# Substitutions in a minibinder against ScpB

The target is ScpB, a subunit of the SMC-Scp complex that helps organize prokaryotic chromosomes. The binder's site on it is largely helical, with hydrophobic patches alongside basic residues and a loop.

Target sequence: MVTPIEDELKAKIEAALFMSSEAITLRQIAKIVGRRSEIVARAIHELKETLHDSHRGVYLIENSQGYQLRVKPEFVSIVRPLTPYQDLSRGLLRVLALIAYKQPITQSEVVKVIGNRGYAYVKKLESRGLIGTIKQGRTKALVATKEFANYFGLEDVNDLRKFFEDMAGGEVSETGINQPGSNVPSEGTEESS

Starting binder, 63 residues: MSISGLSKEERERQDRRDSYMADAVLLAILLLMPNSILMINYGLTREEVKEKAKEYWEEVEKA

In silico complex, binder last:
């Protein structure tokens, strides 16, 4: 009979899941806690039931990438202010994305795409240090900074175009080939870096 | 006339393309964030973001 061991095992699994920002697989968990996968799978099921049956703030899910703790949906609104990216609205991110992809780009070019709100968004992004200016002839152009790259865990701002095109699944169709239907989802649906 | 003046139709097409591209790149930036942040801040799963990013890139190529 191993009830005390199973309580300790569940605690170790919970700690591992708490420390991970990503889903982790059964095999990875088993390696971390030093136990056989079949025992760990049973412990995970018991932990999941414990989290589900109580007034706890988190729950355990399984998806194609493994096991993960998440905040219960009913508590999302009270924890959202604690997140590191909560001050980056979709509008701000959209302007930042345009600049990062098209750089160097002038503020007036941004406004042509975004509208007059672009002026305020550019000012906010500059104040956060996520974009900067360079001289381009007689005018100034906007670029993403190294701080932007560091903020999103990239080594080099200049790799952003490749990253975006790779994440979009990207072969570029050319008009000379005349096969626009050749969207090739050869890229895995799995997480990749 | 300048390229921008002669390209009123071309400018509008480019503006649509740039708008779709900005949305696609926005979704790609979201993929740099942890799964928990995607759900909490933006209400999205990683799979949703990947699928939508592909859709927007296809629109970029059509425009």
């Amino acid at each position: 009979m191993v009830t005390p061991i199973e309580d300790e095992l569940k605690a170790k699994i919970e700690a591992a899941l708490f420390m991970s920002s990503e889903a982790i697989t059964l095999r990875q968990i088993a390696k971390i806690v030093g136990r056989r996968s079949e025992i760990v799978a049973r412990a995970i099921h018991e932990l999941k039931e414990t989290l589900h049956d109580s007034h706890r703030g988190v729950y355990l899910i399984e998806n194609s990438q493994g096991y993960q703790l998440r905040v219960k949906p009913e508590f999302v609104s009270i924890v959202r202010p604690l997140t590191p990216y909560q001050d980056l609205s979709r509008g701000l991110l959209r302007v930042l994305a345009l600049i990062a992809y098209k750089q160097p780009i002038t503020q007036s070019e941004v406004v042509k795409v975004i509208g007059n709100r672009g002026y305020a968004y550019v000012k906010k992004l500059e104040s956060r240090g996520l974009i900067g200016t360079i001289k381009q002839g007689r005018t100034k152009a906007l670029v993403a900074t190294k701080e932007f790259a560091n903020y999103f865990g990239l080594e080099d701002v200049n790799d952003l175009r490749k990253f975006f095109e790779d994440m979009a699944g990207g072969e570029v169709s050319e008009t000379g080939i005349n096969q626009p239907g050749s969207n090739v989802p050869s890229e895995g649906t799995e997480e990749s870096s | 006339m300048s390229i921008s003046g002669l390209s009123k139709e071309e400018r509008e097409r480019q503006d649509r393309r740039d708008s779709y591209m900005a949305d696609a790149v926005l979704l790609a930036i979201l993929l740099l964030m942890p799964n928990s942040i995607l759900m909490i801040n933006y209400g999205l799963t990683r799979e949703e973001v990947k699928e939508k990013a592909k859709e927007y890139w296809e629109e970029v190529e059509k425009a």

The binder's first helix runs from target Lys102, past Arg94 and Leu93, to Phe148, Phe152 and Phe164. Its second helix meets the target between Arg80 and Leu93. All structures and binding outcomes here come from computer prediction, not measurement. Each mutant is built on the best design so far, called the baseline, and compared with it.

1. Were the binder to take on M33L and E61T, the predicted result would be essentially no change in binding. Binder Met33 rests against target Tyr85 and Leu93; in a shifted pose, leucine keeps Tyr85 and exchanges Leu93 for Phe152. One hydrophobic contact may compensate for another. Binder position 61 has no lasting contact in either form, and neither substitution is kept.

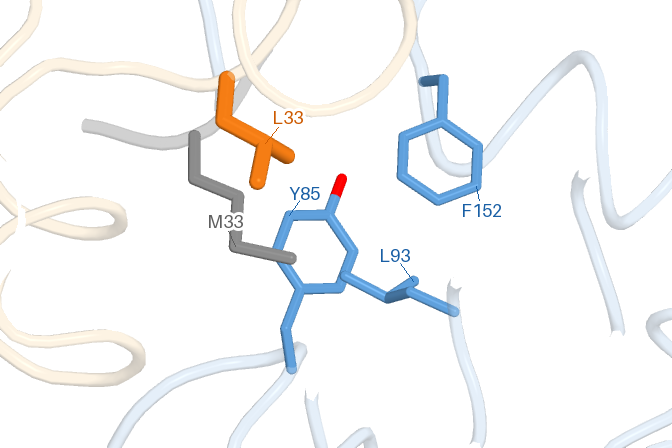
M33L beside target Tyr85, Leu93 and Phe152, with the old side chain gray, the new one orange and target residues blue. Each close-up shows one of several predicted models, with close polar atoms joined by dashes; only those that persist from model to model count as bonds in the text.

2. It seems that the A22E, K50L mutant has weaker predicted binding than the baseline. Binder Ala22 sits against target Arg94 and Leu98, while binder Lys50 has no stable partner. Glutamate may be too large or polar for the alanine's place, but the mutant cannot be positioned reliably, so the cause is uncertain. The baseline stays.

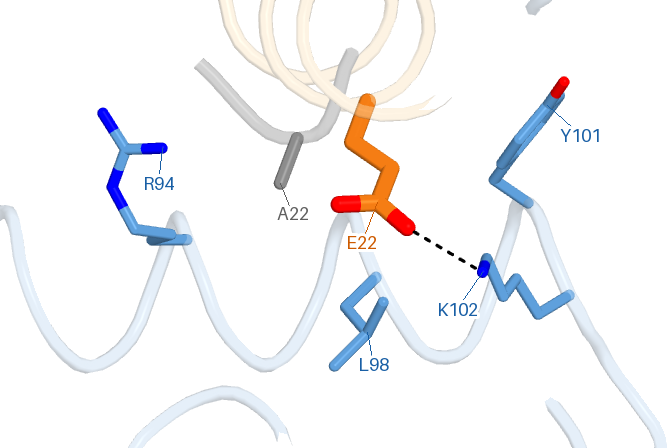
A22E with target Arg94, Leu98, Tyr101 and Lys102.

3. In simulations of the complex, the D18W, L32V mutant is predicted to bind less favorably than the baseline. Binder Asp18 forms a salt bridge with target Lys102, and binder Leu32 meets target Phe152, Leu154 and Phe163. Tryptophan removes the charge and valine shortens the hydrophobic reach. Either could matter, but there is no trustworthy pose to inspect. Both are dropped.

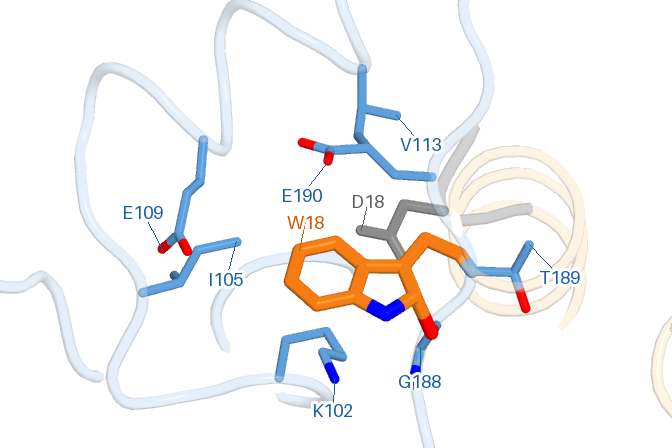
D18W with target Lys102, Ile105, Glu109 and Val113.

4. In the L26M, I37S mutant, the binder's predicted hold on the target is far stronger. Binder Met26 keeps leucine's contacts with target Leu93 and Arg94 and also reaches Arg90, plausibly through its longer, flexible chain. At binder position 37, packing against target Thr83 and Pro84 gives way to a hydrogen bond with the Pro84 backbone. The pose shifts, bringing binder Leu30 onto target Leu93 and binder Pro34 onto target Tyr85, though binder Arg11 nears the like charge of target Lys112. Neither substitution can be credited alone, and together they form the new baseline.

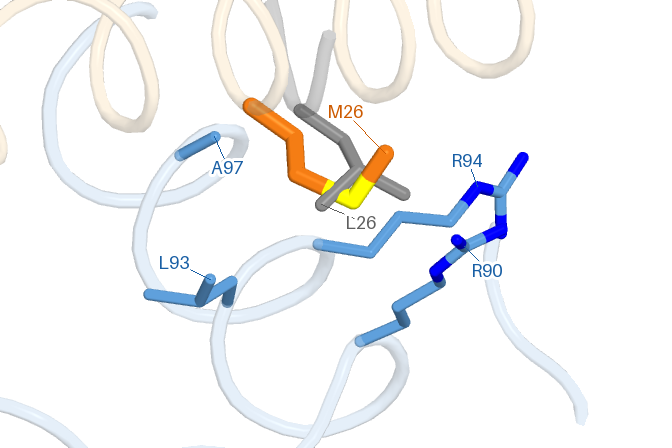
L26M with target Arg90, Leu93, Arg94 and Ala97.

5. Against the target, the S36Q form is predicted to perform on a par with the baseline. Binder Ser36 only grazes target Thr83 and Pro84, and glutamine merely brushes Thr83, so this position probably contributes little. Serine stays.

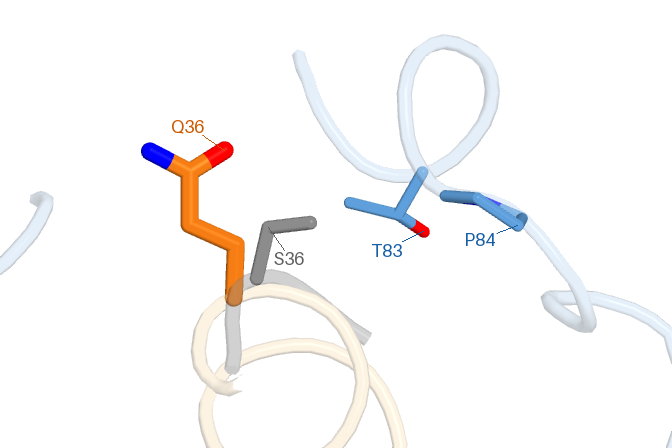
S36Q near target Thr83 and Pro84.

6. With D18Y in place, modelled binding is weaker than for the baseline. Tyrosine still lies against target Lys102 and Val113, but the salt bridge to Lys102 is gone. A new contact between binder Glu47 and target Gln65 apparently does not compensate. This suggests that the charge matters, which also fits mutant 3, and aspartate is retained.

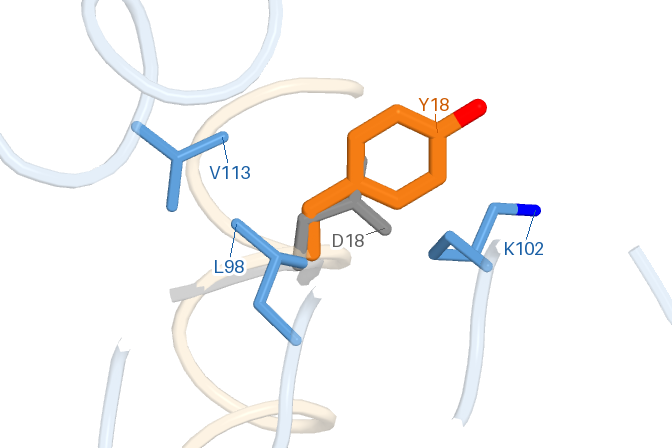
D18Y with target Leu98, Lys102 and Val113.

7. Were the binder to take on I40V, little change in binding would be expected. The shorter side chain keeps target Arg80 and Thr83 but releases Val71, Val76 and Val79, and binder Met39 leaves target Arg70. These lost contacts appear dispensable. The baseline is unchanged.

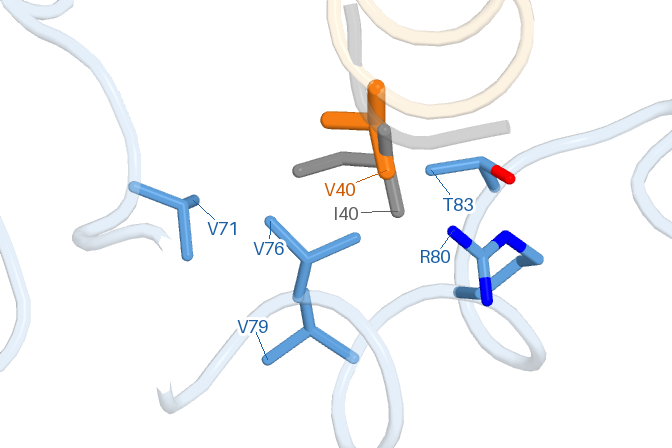
I40V with target Val71, Val76, Val79, Arg80 and Thr83.

8. It seems that the G43I, L44E mutant has weaker modelled binding than the baseline. In this binder loop, Gly43 has no persistent contact and Leu44 skims target Arg90; both replacements just graze target Arg70. The pose moves, adding some packing elsewhere but breaking the hydrogen bond of binder Ser37 and the contacts of binder Leu30 and Met39. Glycine may permit a turn that isoleucine resists, although the pair leaves this unresolved. Neither is kept.

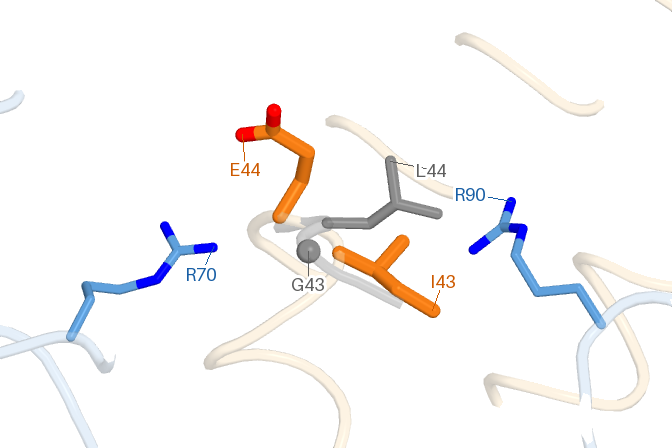
G43I and L44E near target Arg70 and Arg90.

9. In simulations, the A28L mutant is predicted to bind about as favorably as the baseline. Leucine touches target Phe163 and Phe164, as alanine does. As the pose adjusts, binder Tyr42 gains target Leu88, while binder Ala24 and Met26 lose target Phe164 and Arg90, respectively. The extra bulk seems only to redistribute packing, and it is not adopted.

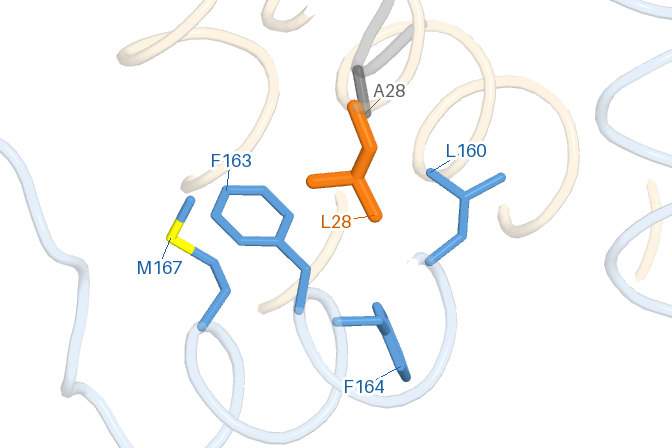
A28L with target Leu160, Phe163, Phe164 and Met167.

10. Against the target, the L27Y form is computed to perform better than the baseline. Binder Leu27 makes no sustained contact, whereas tyrosine lightly touches target Arg90; binder Ile40 meanwhile loses target Val76. An aromatic ring bearing a hydroxyl can suit an arginine, but so faint a contact does not fully explain the gain. L27Y joins the baseline.

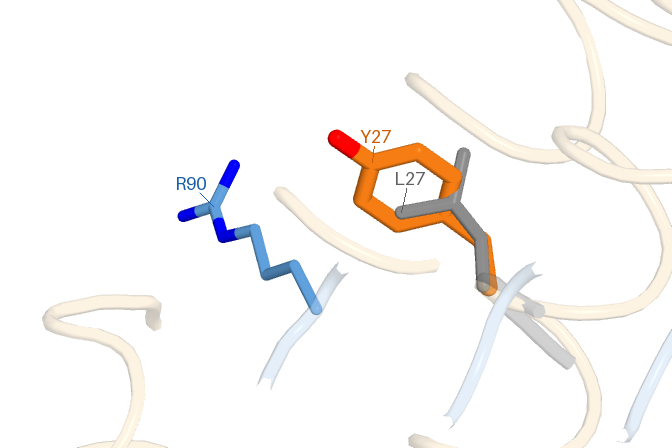
L27Y near target Arg90.

11. With A22Q and N41F in place, predicted binding is far weaker than for the baseline. Binder Gln22 keeps alanine's contact with target Leu98 but loses Arg94. Binder Phe41 replaces asparagine's hydrogen bonds to target Thr83 and the Pro84 backbone with packing on Arg80, Thr83 and Tyr85, and the pose shifts. Crowding at the first position or lost polar bonds at the second could be responsible. Both are discarded.

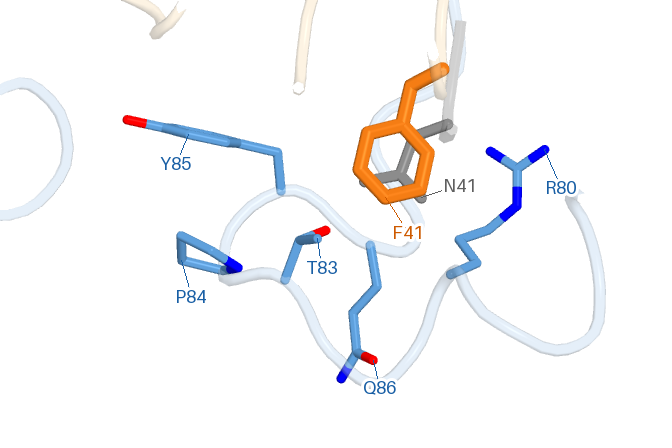
N41F with target Arg80, Thr83, Pro84, Tyr85 and Gln86.

12. With A28G and N41L, computed binding is about the same as for the baseline. Binder Gly28 scarcely reaches target Phe163 and Phe164, where alanine packs. Binder Leu41 gives up asparagine's hydrogen bonds and lies against target Arg80, Tyr85 and Gln86. Those bonds therefore seem replaceable, unless the two substitutions offset each other. The baseline stands.

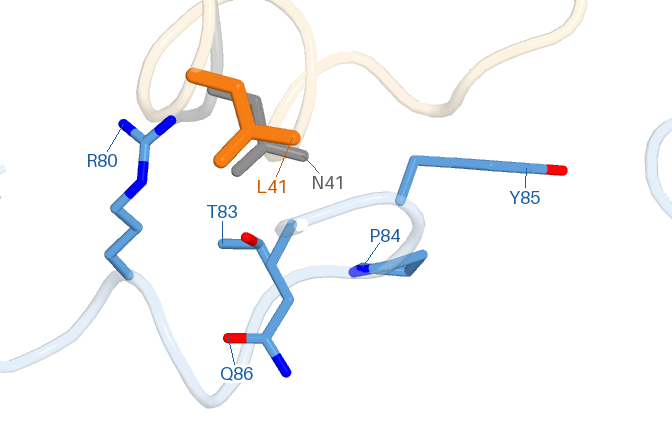
N41L with target Arg80, Thr83, Pro84, Tyr85 and Gln86.

13. Were the binder to take on Y42F, the predicted result would be no real change in binding. Removing the hydroxyl costs a hydrogen bond to the backbone of target Leu88, and binder Leu32 loses target Phe152. However, the ring packs on target Leu88 as well as Arg90 and Leu93, and the binder's backbone still bonds to Arg90. The hydroxyl appears optional, though the baseline keeps tyrosine.

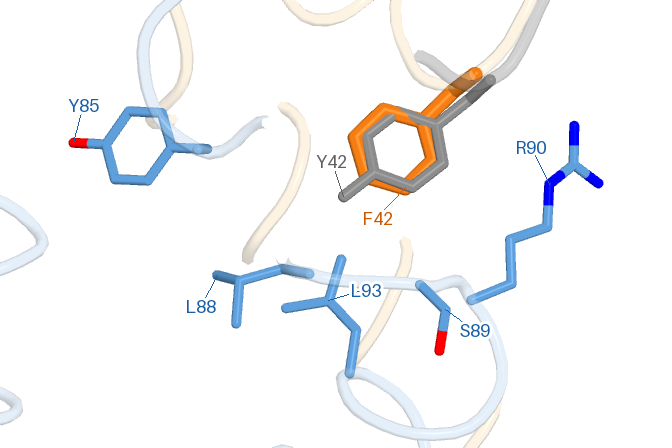
Y42F with target Leu88, Arg90 and Leu93.

14. It seems that the A28Q, S37T mutant has stronger predicted binding than the baseline. Where alanine only packs, binder Gln28 hydrogen-bonds to the backbone of target Phe164 and lies against Phe164 and Met167. Binder Thr37 preserves serine's bond to target Pro84 and adds packing on Tyr85. Nearby contacts rearrange, with binder Ile29 gaining target Phe164 and binder Trp57 gaining target Tyr101. Combining a backbone bond with packing may help at either position, and both substitutions are carried forward.

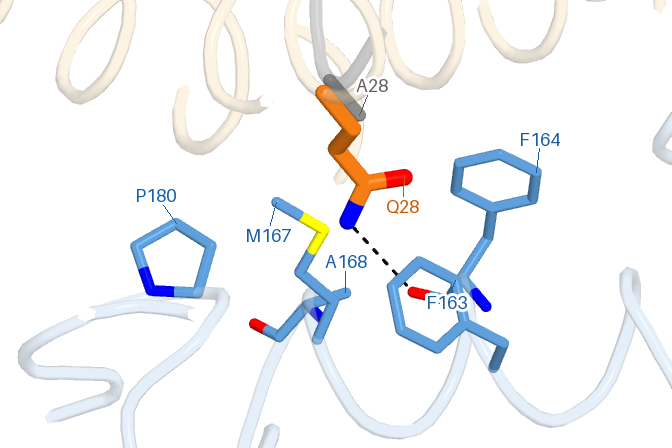
A28Q with target Phe163, Phe164, Met167 and Ala168.

15. In simulations of the complex, the M26Q, N41L mutant is computed to bind less favorably than the baseline. Binder Gln26 still meets target Leu93 and Arg94 but trades packing on Arg90 for a hydrogen bond. Binder Leu41 loses the bond to target Thr83 while bonding to Arg80 through its backbone, and binder Thr37 loses its bond to target Pro84. Since N41L is tolerated in mutant 12, a polar residue beside target Leu93 is a plausible cause, but the backgrounds differ. Neither substitution is kept.

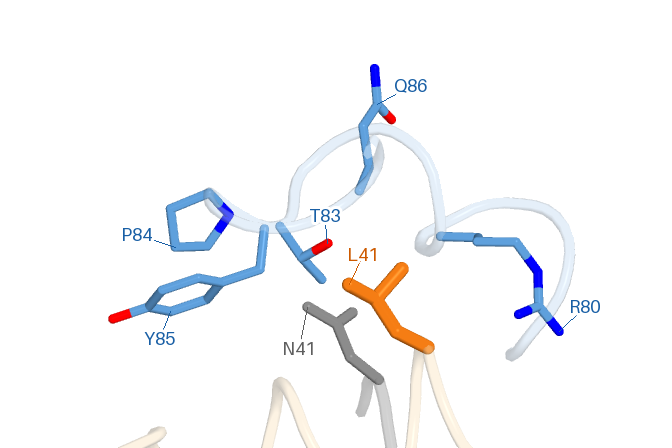
N41L beside target Arg80, Thr83, Tyr85 and Gln86.

16. In the A22V, M33G mutant, the binder's modelled hold is far weaker. Binder Val22 keeps target Leu98 and adds Arg94, yet binder Ser19 and Asp23 each lose a contact with that arginine. Binder Gly33 forms a backbone hydrogen bond to target Tyr85 but forfeits methionine's packing on Tyr85, Leu93 and Phe152. Crowding by valine, an emptied hydrophobic patch, or both may explain the drop. The baseline remains.

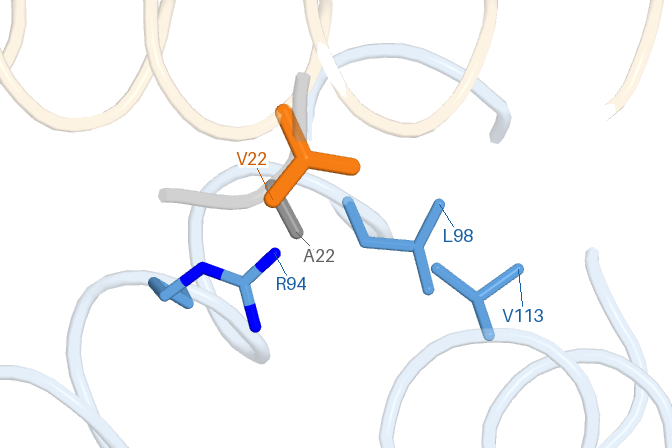
A22V with target Arg94, Leu98 and Val113.

17. Against the target, the I29E, Y42I form is predicted to perform far worse than the baseline. Binder Ile29 nestles among target Ala97, Phe148, Phe152 and Phe164. Glutamate bonds to the Ala97 backbone but loses Phe148 and Phe152, and burying its charge is probably costly. Binder Ile42 loses tyrosine's hydrogen bonds and packing, only brushing target Arg90. Either substitution could dominate, and both are set aside.

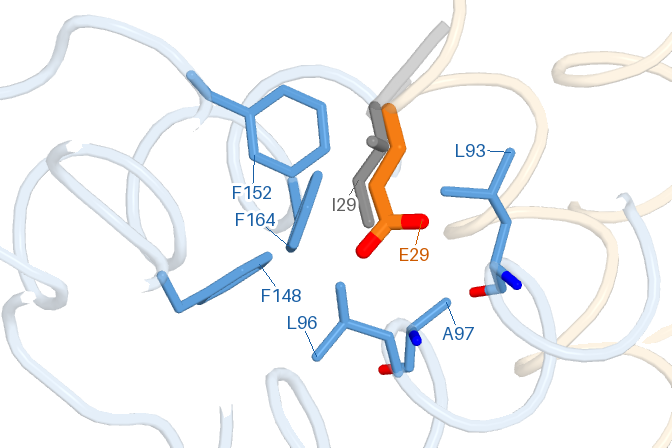
I29E with target Ala97, Phe148, Phe152 and Phe164.

The best design overall is mutant 14, which carries L26M, L27Y, A28Q and I37T relative to the start. It is predicted to bind far better than the starting binder, with a confidently modelled interface in which binder Tyr27 hydrogen-bonds to target Arg90.

Final sequence: MSISGLSKEERERQDRRDSYMADAVMYQILLLMPNSTLMINYGLTREEVKEKAKEYWEEVEKA

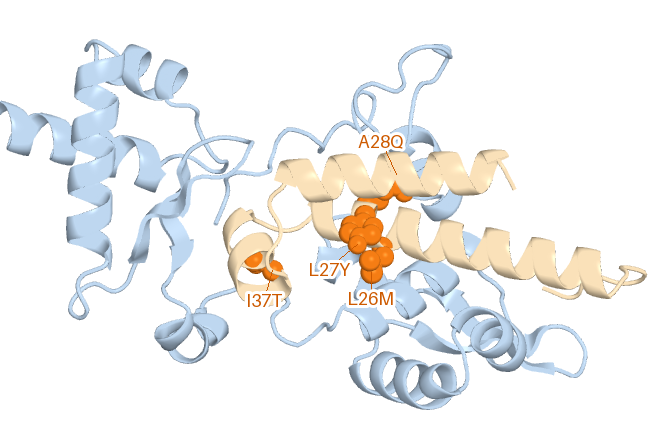
The final complex, with the target pale blue, the binder pale orange and side chains that differ from the start as orange spheres.

The predictions favor a hydrophobic center, with binder Met26, Ile29, Leu32 and Met33 covering target Leu93, Ala97 and the phenylalanine cluster; leucine also serves at position 33. Around it, they favor an acid at binder position 18 facing target Lys102, a small residue at 22 against target Leu98, and tyrosine at 27 and an aromatic ring at 42 near target Arg90. Binder positions 28 and 37 do best with side chains that both pack and hydrogen-bond to the target backbone, while 36, 40 and 41 tolerate some variation.

The predictions argue against replacing binder Asp18 with an aromatic residue. Less certainly, because these substitutions come in pairs, they also argue against enlarging binder Ala22, making positions 26 or 29 polar, trimming the side chains at 32 or 33, putting isoleucine at 42, and altering the loop at 43 and 44.